# Reading an antibody interface on an AsnC/Lrp ligand-binding domain, mutation by mutation

The surface covered here is the end of a helix, the loop that follows it, and the strand that comes next. It is studded with arginine and lysine, has a few acidic residues around it, and shows a strip of valines along the strand. So a binder meets positive charge, some negative charge and a greasy stripe, all in one footprint.

The target is the transcription regulator AsnC/Lrp ligand binding domain-containing protein from Chloroflexota, possibly one domain of a longer chain. The binder is an antibody Fv, with a VH and a VL. The structures and the binding outcomes below are all computed, not measured, so read every effect as a prediction.

Target sequence: MKAHVLVKTQKMETANVVEVMRRVKGVVVADLTFGSYDAIAIVEAEDLNAPGRAIIREIRTLSGILDTITCLAVGATTPAGSR

Starting design, VH then VL: VH: EVKLVESGGGLVQPGGSLRLSCATSGFTFGNYGMAWVRQPPGKALEWLAFIRNKYYGETTDYSASVKGRFTISRDNSQSILYLQMNTLRAEDSATYYCARSVNPFGTLDYWGQGTLVTVSA VL: QVLMTQTPLSLPVSLGDQASISCRSSQSLRFNKNINALEWYLQKPGQSPKLLIYKASERDSGVPDRFSGSGSGTDFTLKISRVEAEDLGVYYCFQTLHLPYTFGGGTKLEIK

Predicted structure:
Amino acid sequence: MKAHVLVKTQKMETANVVEVMRRVKGVVVADLTFGSYDAIAIVEAEDLNAPGRAIIREIRTLSGILDTITCLAVGATTPAGSR
Amino acid sequence: EVKLVESGGGLVQPGGSLRLSCATSGFTFGNYGMAWVRQPPGKALEWLAFIRNKYYGETTDYSASVKGRFTISRDNSQSILYLQMNTLRAEDSATYYCARSVNPFGTLDYWGQGTLVTVSA
Amino acid sequence: QVLMTQTPLSLPVSLGDQASISCRSSQSLRFNKNINALEWYLQKPGQSPKLLIYKASERDSGVPDRFSGSGSGTDFTLKISRVEAEDLGVYYCFQTLHLPYTFGGGTKLEIK
Repeated sequence: MKAHVLVKTQKMETANVVEVMRRVKGVVVADLTFGSYDAIAIVEAEDLNAPGRAIIREIRTLSGILDTITCLAVGATTPAGSR
Repeated sequence: EVKLVESGGGLVQPGGSLRLSCATSGFTFGNYGMAWVRQPPGKALEWLAFIRNKYYGETTDYSASVKGRFTISRDNSQSILYLQMNTLRAEDSATYYCARSVNPFGTLDYWGQGTLVTVSA
Repeated sequence: QVLMTQTPLSLPVSLGDQASISCRSSQSLRFNKNINALEWYLQKPGQSPKLLIYKASERDSGVPDRFSGSGSGTDFTLKISRVEAEDLGVYYCFQTLHLPYTFGGGTKLEIK
């Protein structure tokens, strides 16, 4: 299971939130982003049920986070133009 | 099921070289950081080297004891981690473990069974 | 580099006892105010190490709740509330804040 978590942070907290997300088990990437959201985390778990939801819930409860949107990754057949 | 299997250990003379391999399966290898950790017989664990996942550019870091002599590398297409060991010394004798990191920093959730390296004259 | 000191080196116990293992670091492992980059591993005889605790107090999945980690900064403790035979082995603390990352020297939990 692979998910992208888009994160909005409190003012001045983005670098801190990214460092904390990088310490969450199952977060294989966490980084700053441009645009409407301030950071992204890429989450891998063995399945979408309890393990995957626990990781996403752990992210949502981190100090400095205002909002998250979770996008589950589905297999893409044409990366350029996939929606 | 996540599997890590080290190979390539053996007996080697001081000054010699050896390449260890870690064959992996059961996870998307390129998304995970990987580490080598060694343990001399009857002694403590020693972290040696780390290579980051493809999203972090596969950058590497080493302990002072092996920097300049050992090279960690990965083949993401074959899902194999390597440790090239050059200029081997008696104090390099140990069981060598590969391990998977669940985060970009080196929290090591799955370990192989280890491969024994013996450096003796 | 960060020196990790574990005490005791050997901890003999009876089954059912509480056990307490200490780890001290030569530098603070706290980052981000509330997070400590400190982990605990158990190596059972003849086996590879296994992750027990990360971020000082977070149990890995499948780790029994009789294991608890605590501490902050430079002082950390692993407690086992009721020791079982499967808990015997060598415990290592490990820090991932300061490169190069370092293990403690180990604490052997054994039957007295």

Numbering runs sequentially along each chain, so it won't match the usual antibody schemes.

In the starting model, VH covers the strand and the loop. Y56 and Y55 (CDR-H2) lie against the target's V29, N53 (CDR-H2) hydrogen-bonds to the backbone of V28, and N31 and Y32 (CDR-H1) reach E44. In CDR-H3, V102 pairs backbone to backbone with G26, while P104 and F105 rest on R22, with F105 also touching R23. VL takes the helix side: F31 and I35 sit near V20 and R23, K55 forms a salt bridge with E58, D60 forms one with K25, and T96 hydrogen-bonds to R23.

Each design below is compared with the baseline, meaning the best design so far.

## VH F105Y

The predicted effect of F105Y on binding is neutral, so the baseline stays as it is. F105 sits in CDR-H3 with its ring against the target's R22 and R23. Tyrosine keeps that packing and adds a hydrogen bond to E19. Nearby, N103 picks up a hydrogen bond to the backbone of R23 and packs against that residue, and P104 now touches V28. On paper that is all gain, and the contacts don't explain why the prediction fails to move.

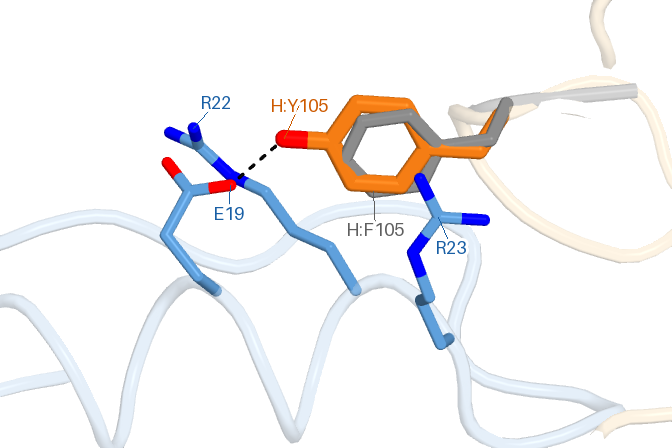
VH F105Y with the target's E19, R22 and R23; the old side chain is gray, the new one orange and the target's residues blue. The close-ups each come from a single predicted structure, whose polar contacts are dashed; the discussion ignores those that don't recur across predictions.

## VL S61D

In the S61D variant, the binder's predicted hold on the target is unchanged, and the mutation is not carried forward. S61 is in CDR-L2 and makes only marginal contact with the target's K25. Aspartate forms a salt bridge with that lysine. The likely catch is redundancy: the neighboring D60 already pairs with K25 in the baseline, so a second negative charge there probably adds little.

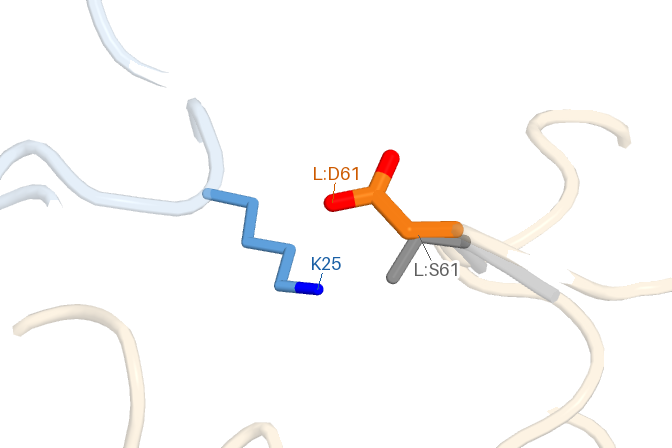
VL S61D beside the target's K25.

## VL K55Y

In silico, K55Y should lower affinity for the target by a wide margin, so the baseline keeps its lysine. K55, in CDR-L2, lies against the target's R23 and forms a salt bridge with E58. Tyrosine carries no charge to replace that bridge, and the model can't place its side chain with any confidence. Losing the charge pair with E58 is the probable reason for the drop.

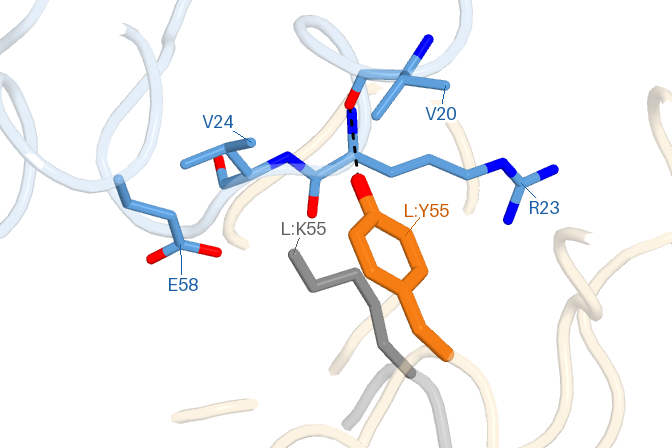
VL K55Y with the target's V20, R23, V24 and E58.

## VH N31Y

With N31Y applied, binding to the target is presumably maintained, and the baseline again stands. N31 is in CDR-H1, where it packs against the target's E44 and hydrogen-bonds to it. Tyrosine gives up that hydrogen bond but still touches E44, spreads onto V28 and K2, and hydrogen-bonds to K2. Meanwhile Y55 loses its own hydrogen bond to K2. This looks like a trade, with new contacts roughly paying for the lost ones.

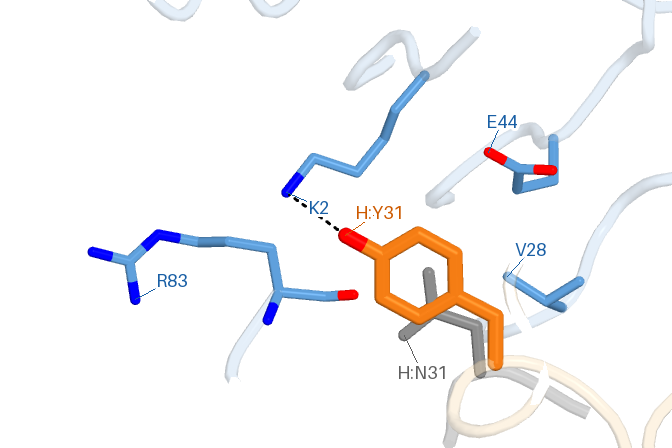
VH N31Y with the target's K2, V28, E44 and R83.

## VL T96R

The T96R variant is predicted to bind the target far more weakly than the baseline does, so it is dropped. T96 sits in CDR-L3 and hydrogen-bonds to the target's R23 through both its backbone and its side chain. The model finds no reliable position for the arginine that replaces it. A bulky, positively charged side chain facing another arginine is a poor match, and that repulsion is the likely problem.

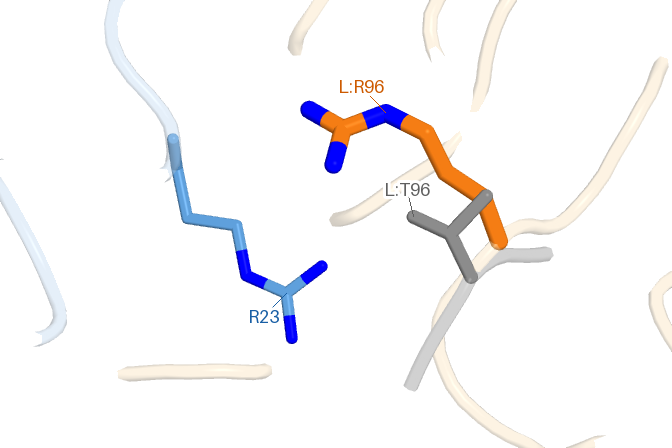
VL T96R beside the target's R23.

## VH P104L

If P104L is made, the binder is predicted to bind the target better, and this design becomes the new baseline. P104, in CDR-H3, touches only the target's R22. Leucine stays on R22, extends over V28 and V29, and forms a backbone-to-backbone hydrogen bond with R22.

The neighbors shift too. N103 gains a hydrogen bond to the backbone of R23 and packs on that residue, Y56 swaps its hydrogen bond from R22 to D31, and Y55 lets go of I42. The simplest inference is that a larger greasy side chain suits the valine strip.

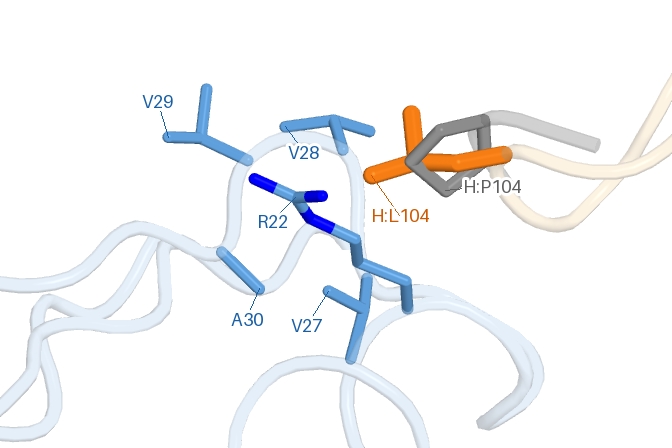
VH P104L with the target's R22, V27, V28, V29 and A30.

## VL A37D

The predicted effect of A37D on binding is favorable, so the baseline now carries P104L/A37D. A37 is in CDR-L1, close to the target's R23 but scarcely in contact with it. Aspartate packs against that arginine and forms a salt bridge with it. T96 loses both of its hydrogen bonds to R23 in the process. Since the prediction still improves, the new charge pair probably outweighs them.

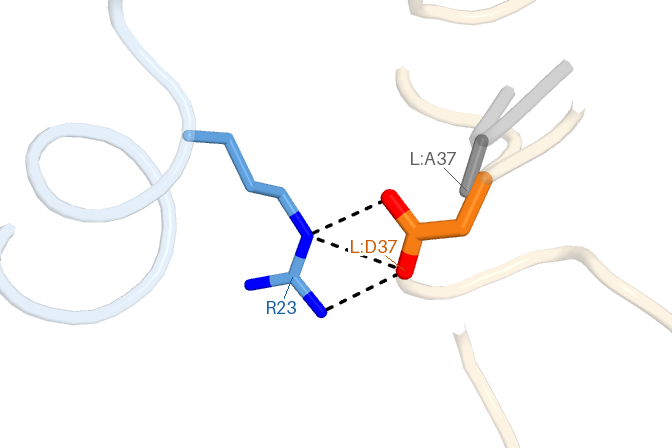
VL A37D beside the target's R23.

## VH L104V

In the L104V variant, the binder's predicted hold on the target is unchanged, and the leucine stays in the baseline. Valine at this CDR-H3 position keeps everything leucine has: the backbone pairing with the target's R22 and the packing on R22, V28 and V29.

Around it, Y55 touches I42 again, while T28 loses a hydrogen bond to E44, N31 its contact with V28, and Y56 its hydrogen bond to D31. Valine is smaller but just as nonpolar, which is probably enough to hold the valine strip.

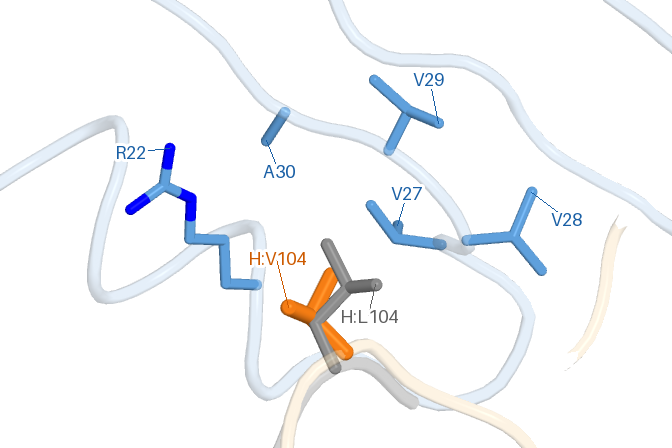
VH L104V with the target's R22, V27, V28, V29 and A30.

## VH N103D

In silico, N103D should lower affinity for the target, so the baseline is kept. N103 is in CDR-H3, where its side chain hydrogen-bonds to the backbone of the target's R23 and packs on the same residue. Aspartate still packs there but loses the hydrogen bond. K55 in VL gains a hydrogen bond to the R23 backbone and some packing of its own, which evidently doesn't make up the difference. Losing N103's hydrogen bond is the likely cause, even though a negative charge might look attractive beside an arginine.

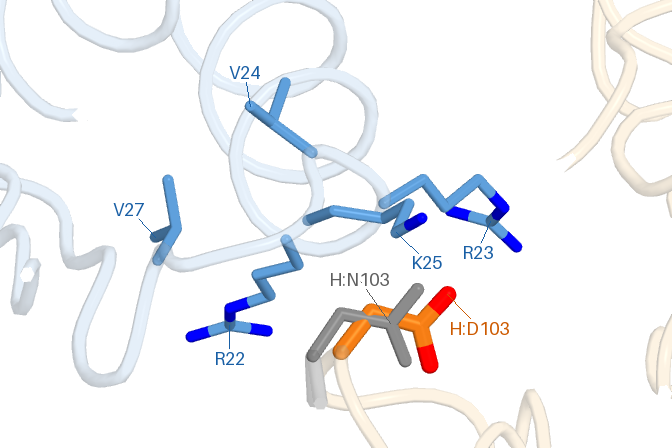
VH N103D with the target's R22, R23, V24, K25 and V27.

## VH V102L

With V102L applied, binding to the target is presumably maintained, and the baseline doesn't change. V102 opens the contacting stretch of CDR-H3. It packs on the target's K25 and pairs backbone to backbone with G26. Leucine does both as well. The one listed loss is Y32's contact with V28. Because the backbone supplies the hydrogen bond, the extra bulk of the side chain likely matters little.

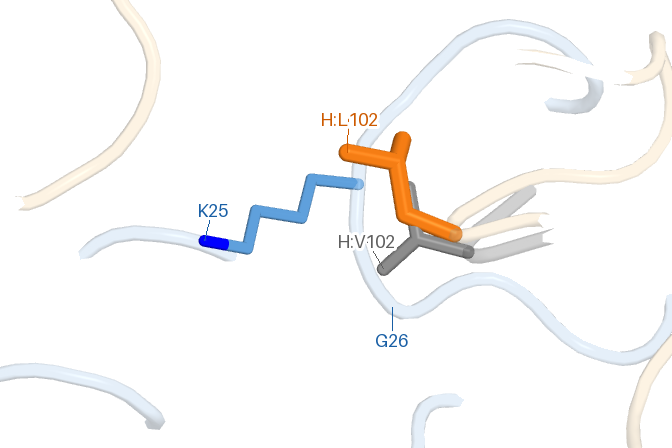
VH V102L with the target's K25 and G26.

## VH V102T

The predicted binding of the V102T variant is on par with that of the baseline, which stays in place. Threonine is close to valine in size but more polar, and it keeps both the packing on the target's K25 and the backbone pairing with G26. No other contact changes. This fits the same inference as V102L: the backbone probably does most of the work here, so the side chain has some freedom.

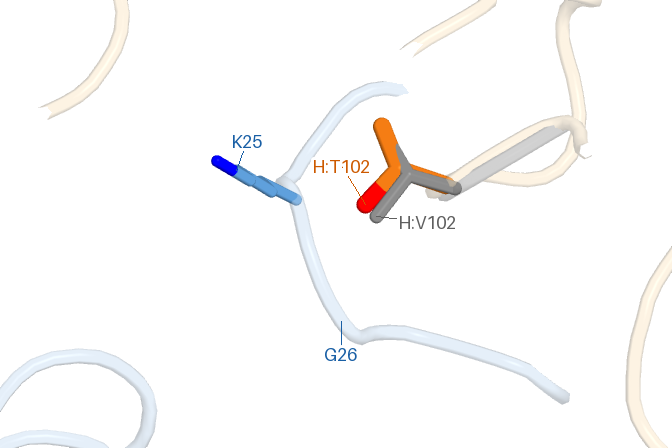
VH V102T with the target's K25 and G26.

## VH L104N

If L104N is made, the binder is predicted to bind the target much worse, so leucine remains. Asparagine loses the backbone pairing with the target's R22 and is left with only faint contact with V28 and V29. The damage spreads: Y56 loses its hydrogen bond to D31 and its packing there, and N103 loses its hydrogen bond to the R23 backbone. A polar side chain is a poor partner for two valines, which is the likely root of it.

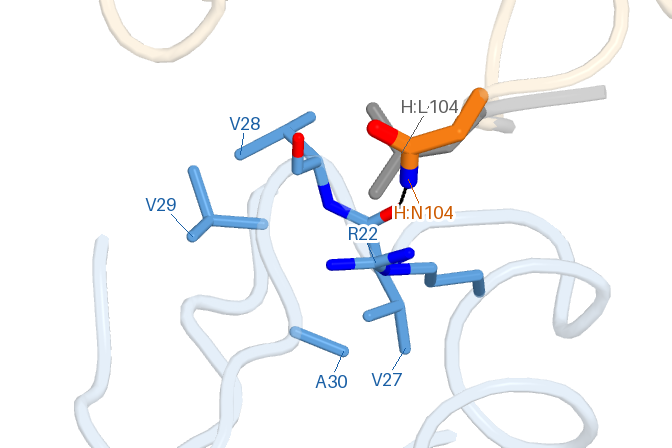
VH L104N with the target's R22, V27, V28, V29 and A30.

## VH Y56S

The predicted effect of Y56S on binding is strongly detrimental, and the baseline keeps its tyrosine. In the baseline, Y56 (CDR-H2) packs on the target's V29 and D31, and hydrogen-bonds to D31 and to the backbone of A30. Serine keeps no steady contact with the target at all. It is probably just too small to replace a large aromatic side chain that does several jobs at once.

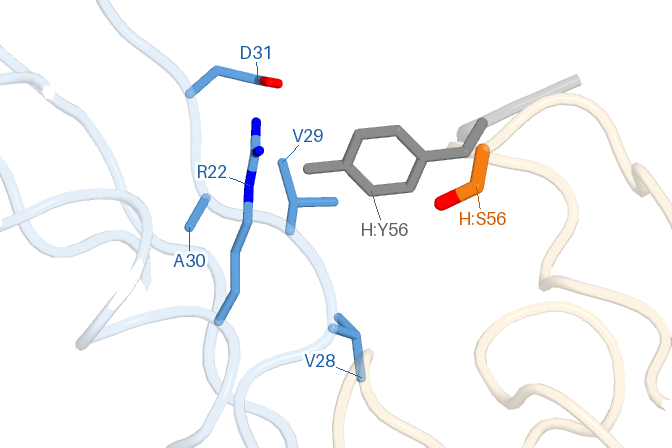
VH Y56S with the target's R22, V28, V29, A30 and D31.

## VH F105Y on the P104L/A37D baseline

In the F105Y variant, the binder's predicted hold on the target is now stronger, and the baseline becomes P104L/A37D/F105Y. This is the mutation that is neutral on the starting design. Tyrosine again keeps the packing on the target's R22 and R23 and hydrogen-bonds to E19, and this time it also packs on E19.

The polar link to E19 is a plausible source of the gain. Why it counts here and not earlier is unclear: both P104L and A37D are now present, and no design separates their influence.

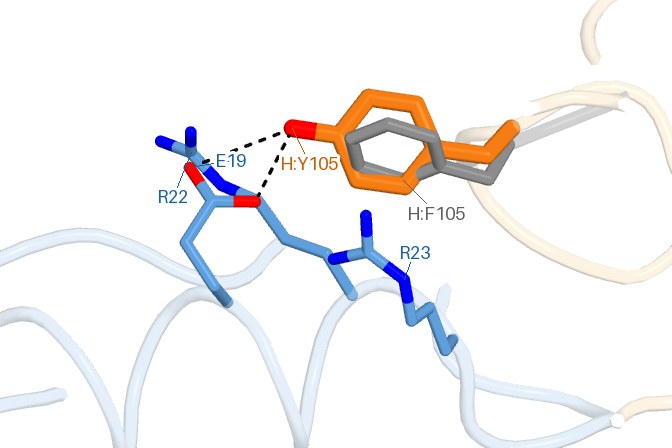
VH F105Y, on the P104L/A37D baseline, with the target's E19, R22 and R23.

## VH T28S

In silico, T28S should not alter affinity for the target, and threonine stays in the baseline. T28 is in CDR-H1, at the rim of the interface, where it only grazes the target's E44. Serine does the same. The swap removes a single methyl group from a side chain with little contact to lose, so a flat prediction is unsurprising.

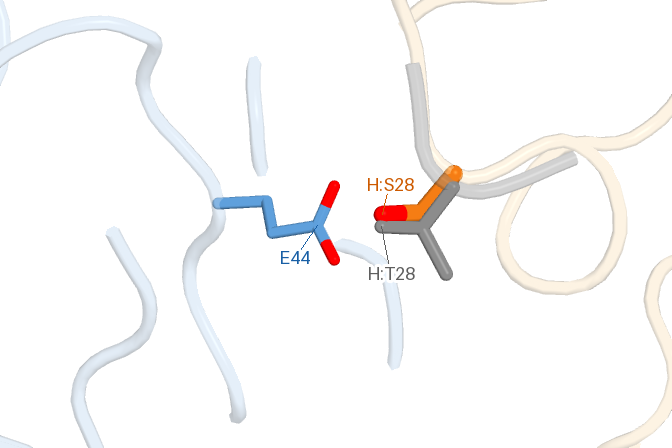
VH T28S beside the target's E44.

## VH N53K

With N53K applied, binding to the target is presumably reduced, and by a large amount, so asparagine stays. This one is awkward to explain. Lysine keeps the hydrogen bond that N53 (CDR-H2) makes to the backbone of the target's V28. Y55 even gains a hydrogen bond to D31 and packs there, while N31 loses its contact with V28. The listed contacts don't account for so big a drop. One possible factor is the added positive charge, facing a target surface already rich in it.

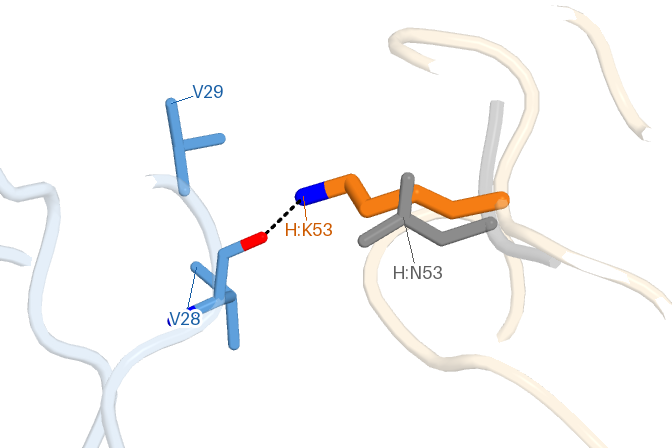
VH N53K with the target's V28 and V29.

## VH N31Y on the P104L/A37D/F105Y baseline

The N31Y variant is predicted to bind the target about as well as the baseline, which therefore keeps asparagine. In this context N31 already packs on the target's V28 and E44 and hydrogen-bonds to E44. Tyrosine holds the packing and adds K2, but loses the hydrogen bond. As on the starting design, a wider contact seems to offset a lost polar one.

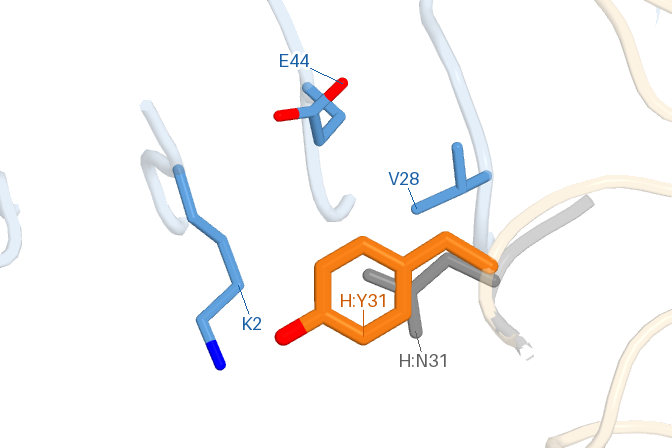
VH N31Y, on the P104L/A37D/F105Y baseline, with the target's K2, V28 and E44.

## The best design overall

The best design is the starting antibody with P104L and F105Y in VH and A37D in VL. It is predicted to bind far better than the starting design, with an interface the model is confident about.

Final design, VH then VL: VH: EVKLVESGGGLVQPGGSLRLSCATSGFTFGNYGMAWVRQPPGKALEWLAFIRNKYYGETTDYSASVKGRFTISRDNSQSILYLQMNTLRAEDSATYYCARSVNLYGTLDYWGQGTLVTVSA VL: QVLMTQTPLSLPVSLGDQASISCRSSQSLRFNKNINDLEWYLQKPGQSPKLLIYKASERDSGVPDRFSGSGSGTDFTLKISRVEAEDLGVYYCFQTLHLPYTFGGGTKLEIK

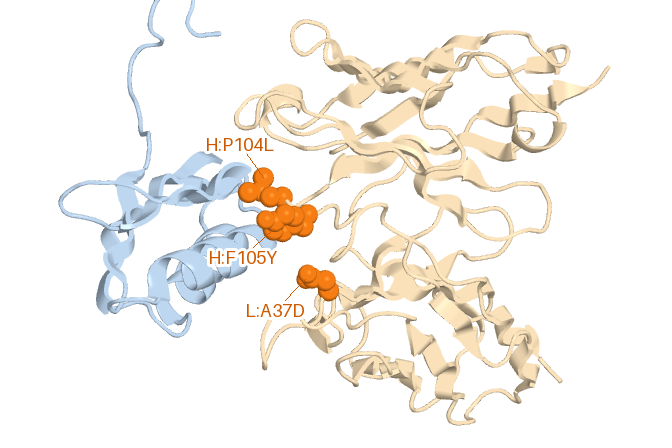
The whole final complex, with the target in pale blue, the binder in pale orange, and the side chains that differ from the start as orange spheres.

## What this target wants from a binder

Start with the valine strip. At VH 104, the predictions favor a nonpolar side chain with some reach over V28 and V29. Leucine beats proline, valine matches leucine, and asparagine is much worse. Next to it, VH 56 wants its large aromatic side chain, at least compared with serine.

Then place charge precisely. R23 rewards an acid at VL 37, and E58 rewards the lysine at VL 55. More acid is not automatically better, though: S61D adds nothing beside D60, and N103D costs binding in the models. At VH 103, the predictions favor asparagine, which can hydrogen-bond to the R23 backbone.

At VH 105, an aromatic side chain that also reaches E19 looks best, but tyrosine's advantage over phenylalanine appears only once P104L and A37D are both in place.

Be wary of new positive charge facing this basic surface. T96R and N53K are both predicted to be much worse, although the contacts don't fully explain N53K. VH 28, 31 and 102 tolerate the changes tried, so they offer room for adjustment more than a route to tighter predicted binding.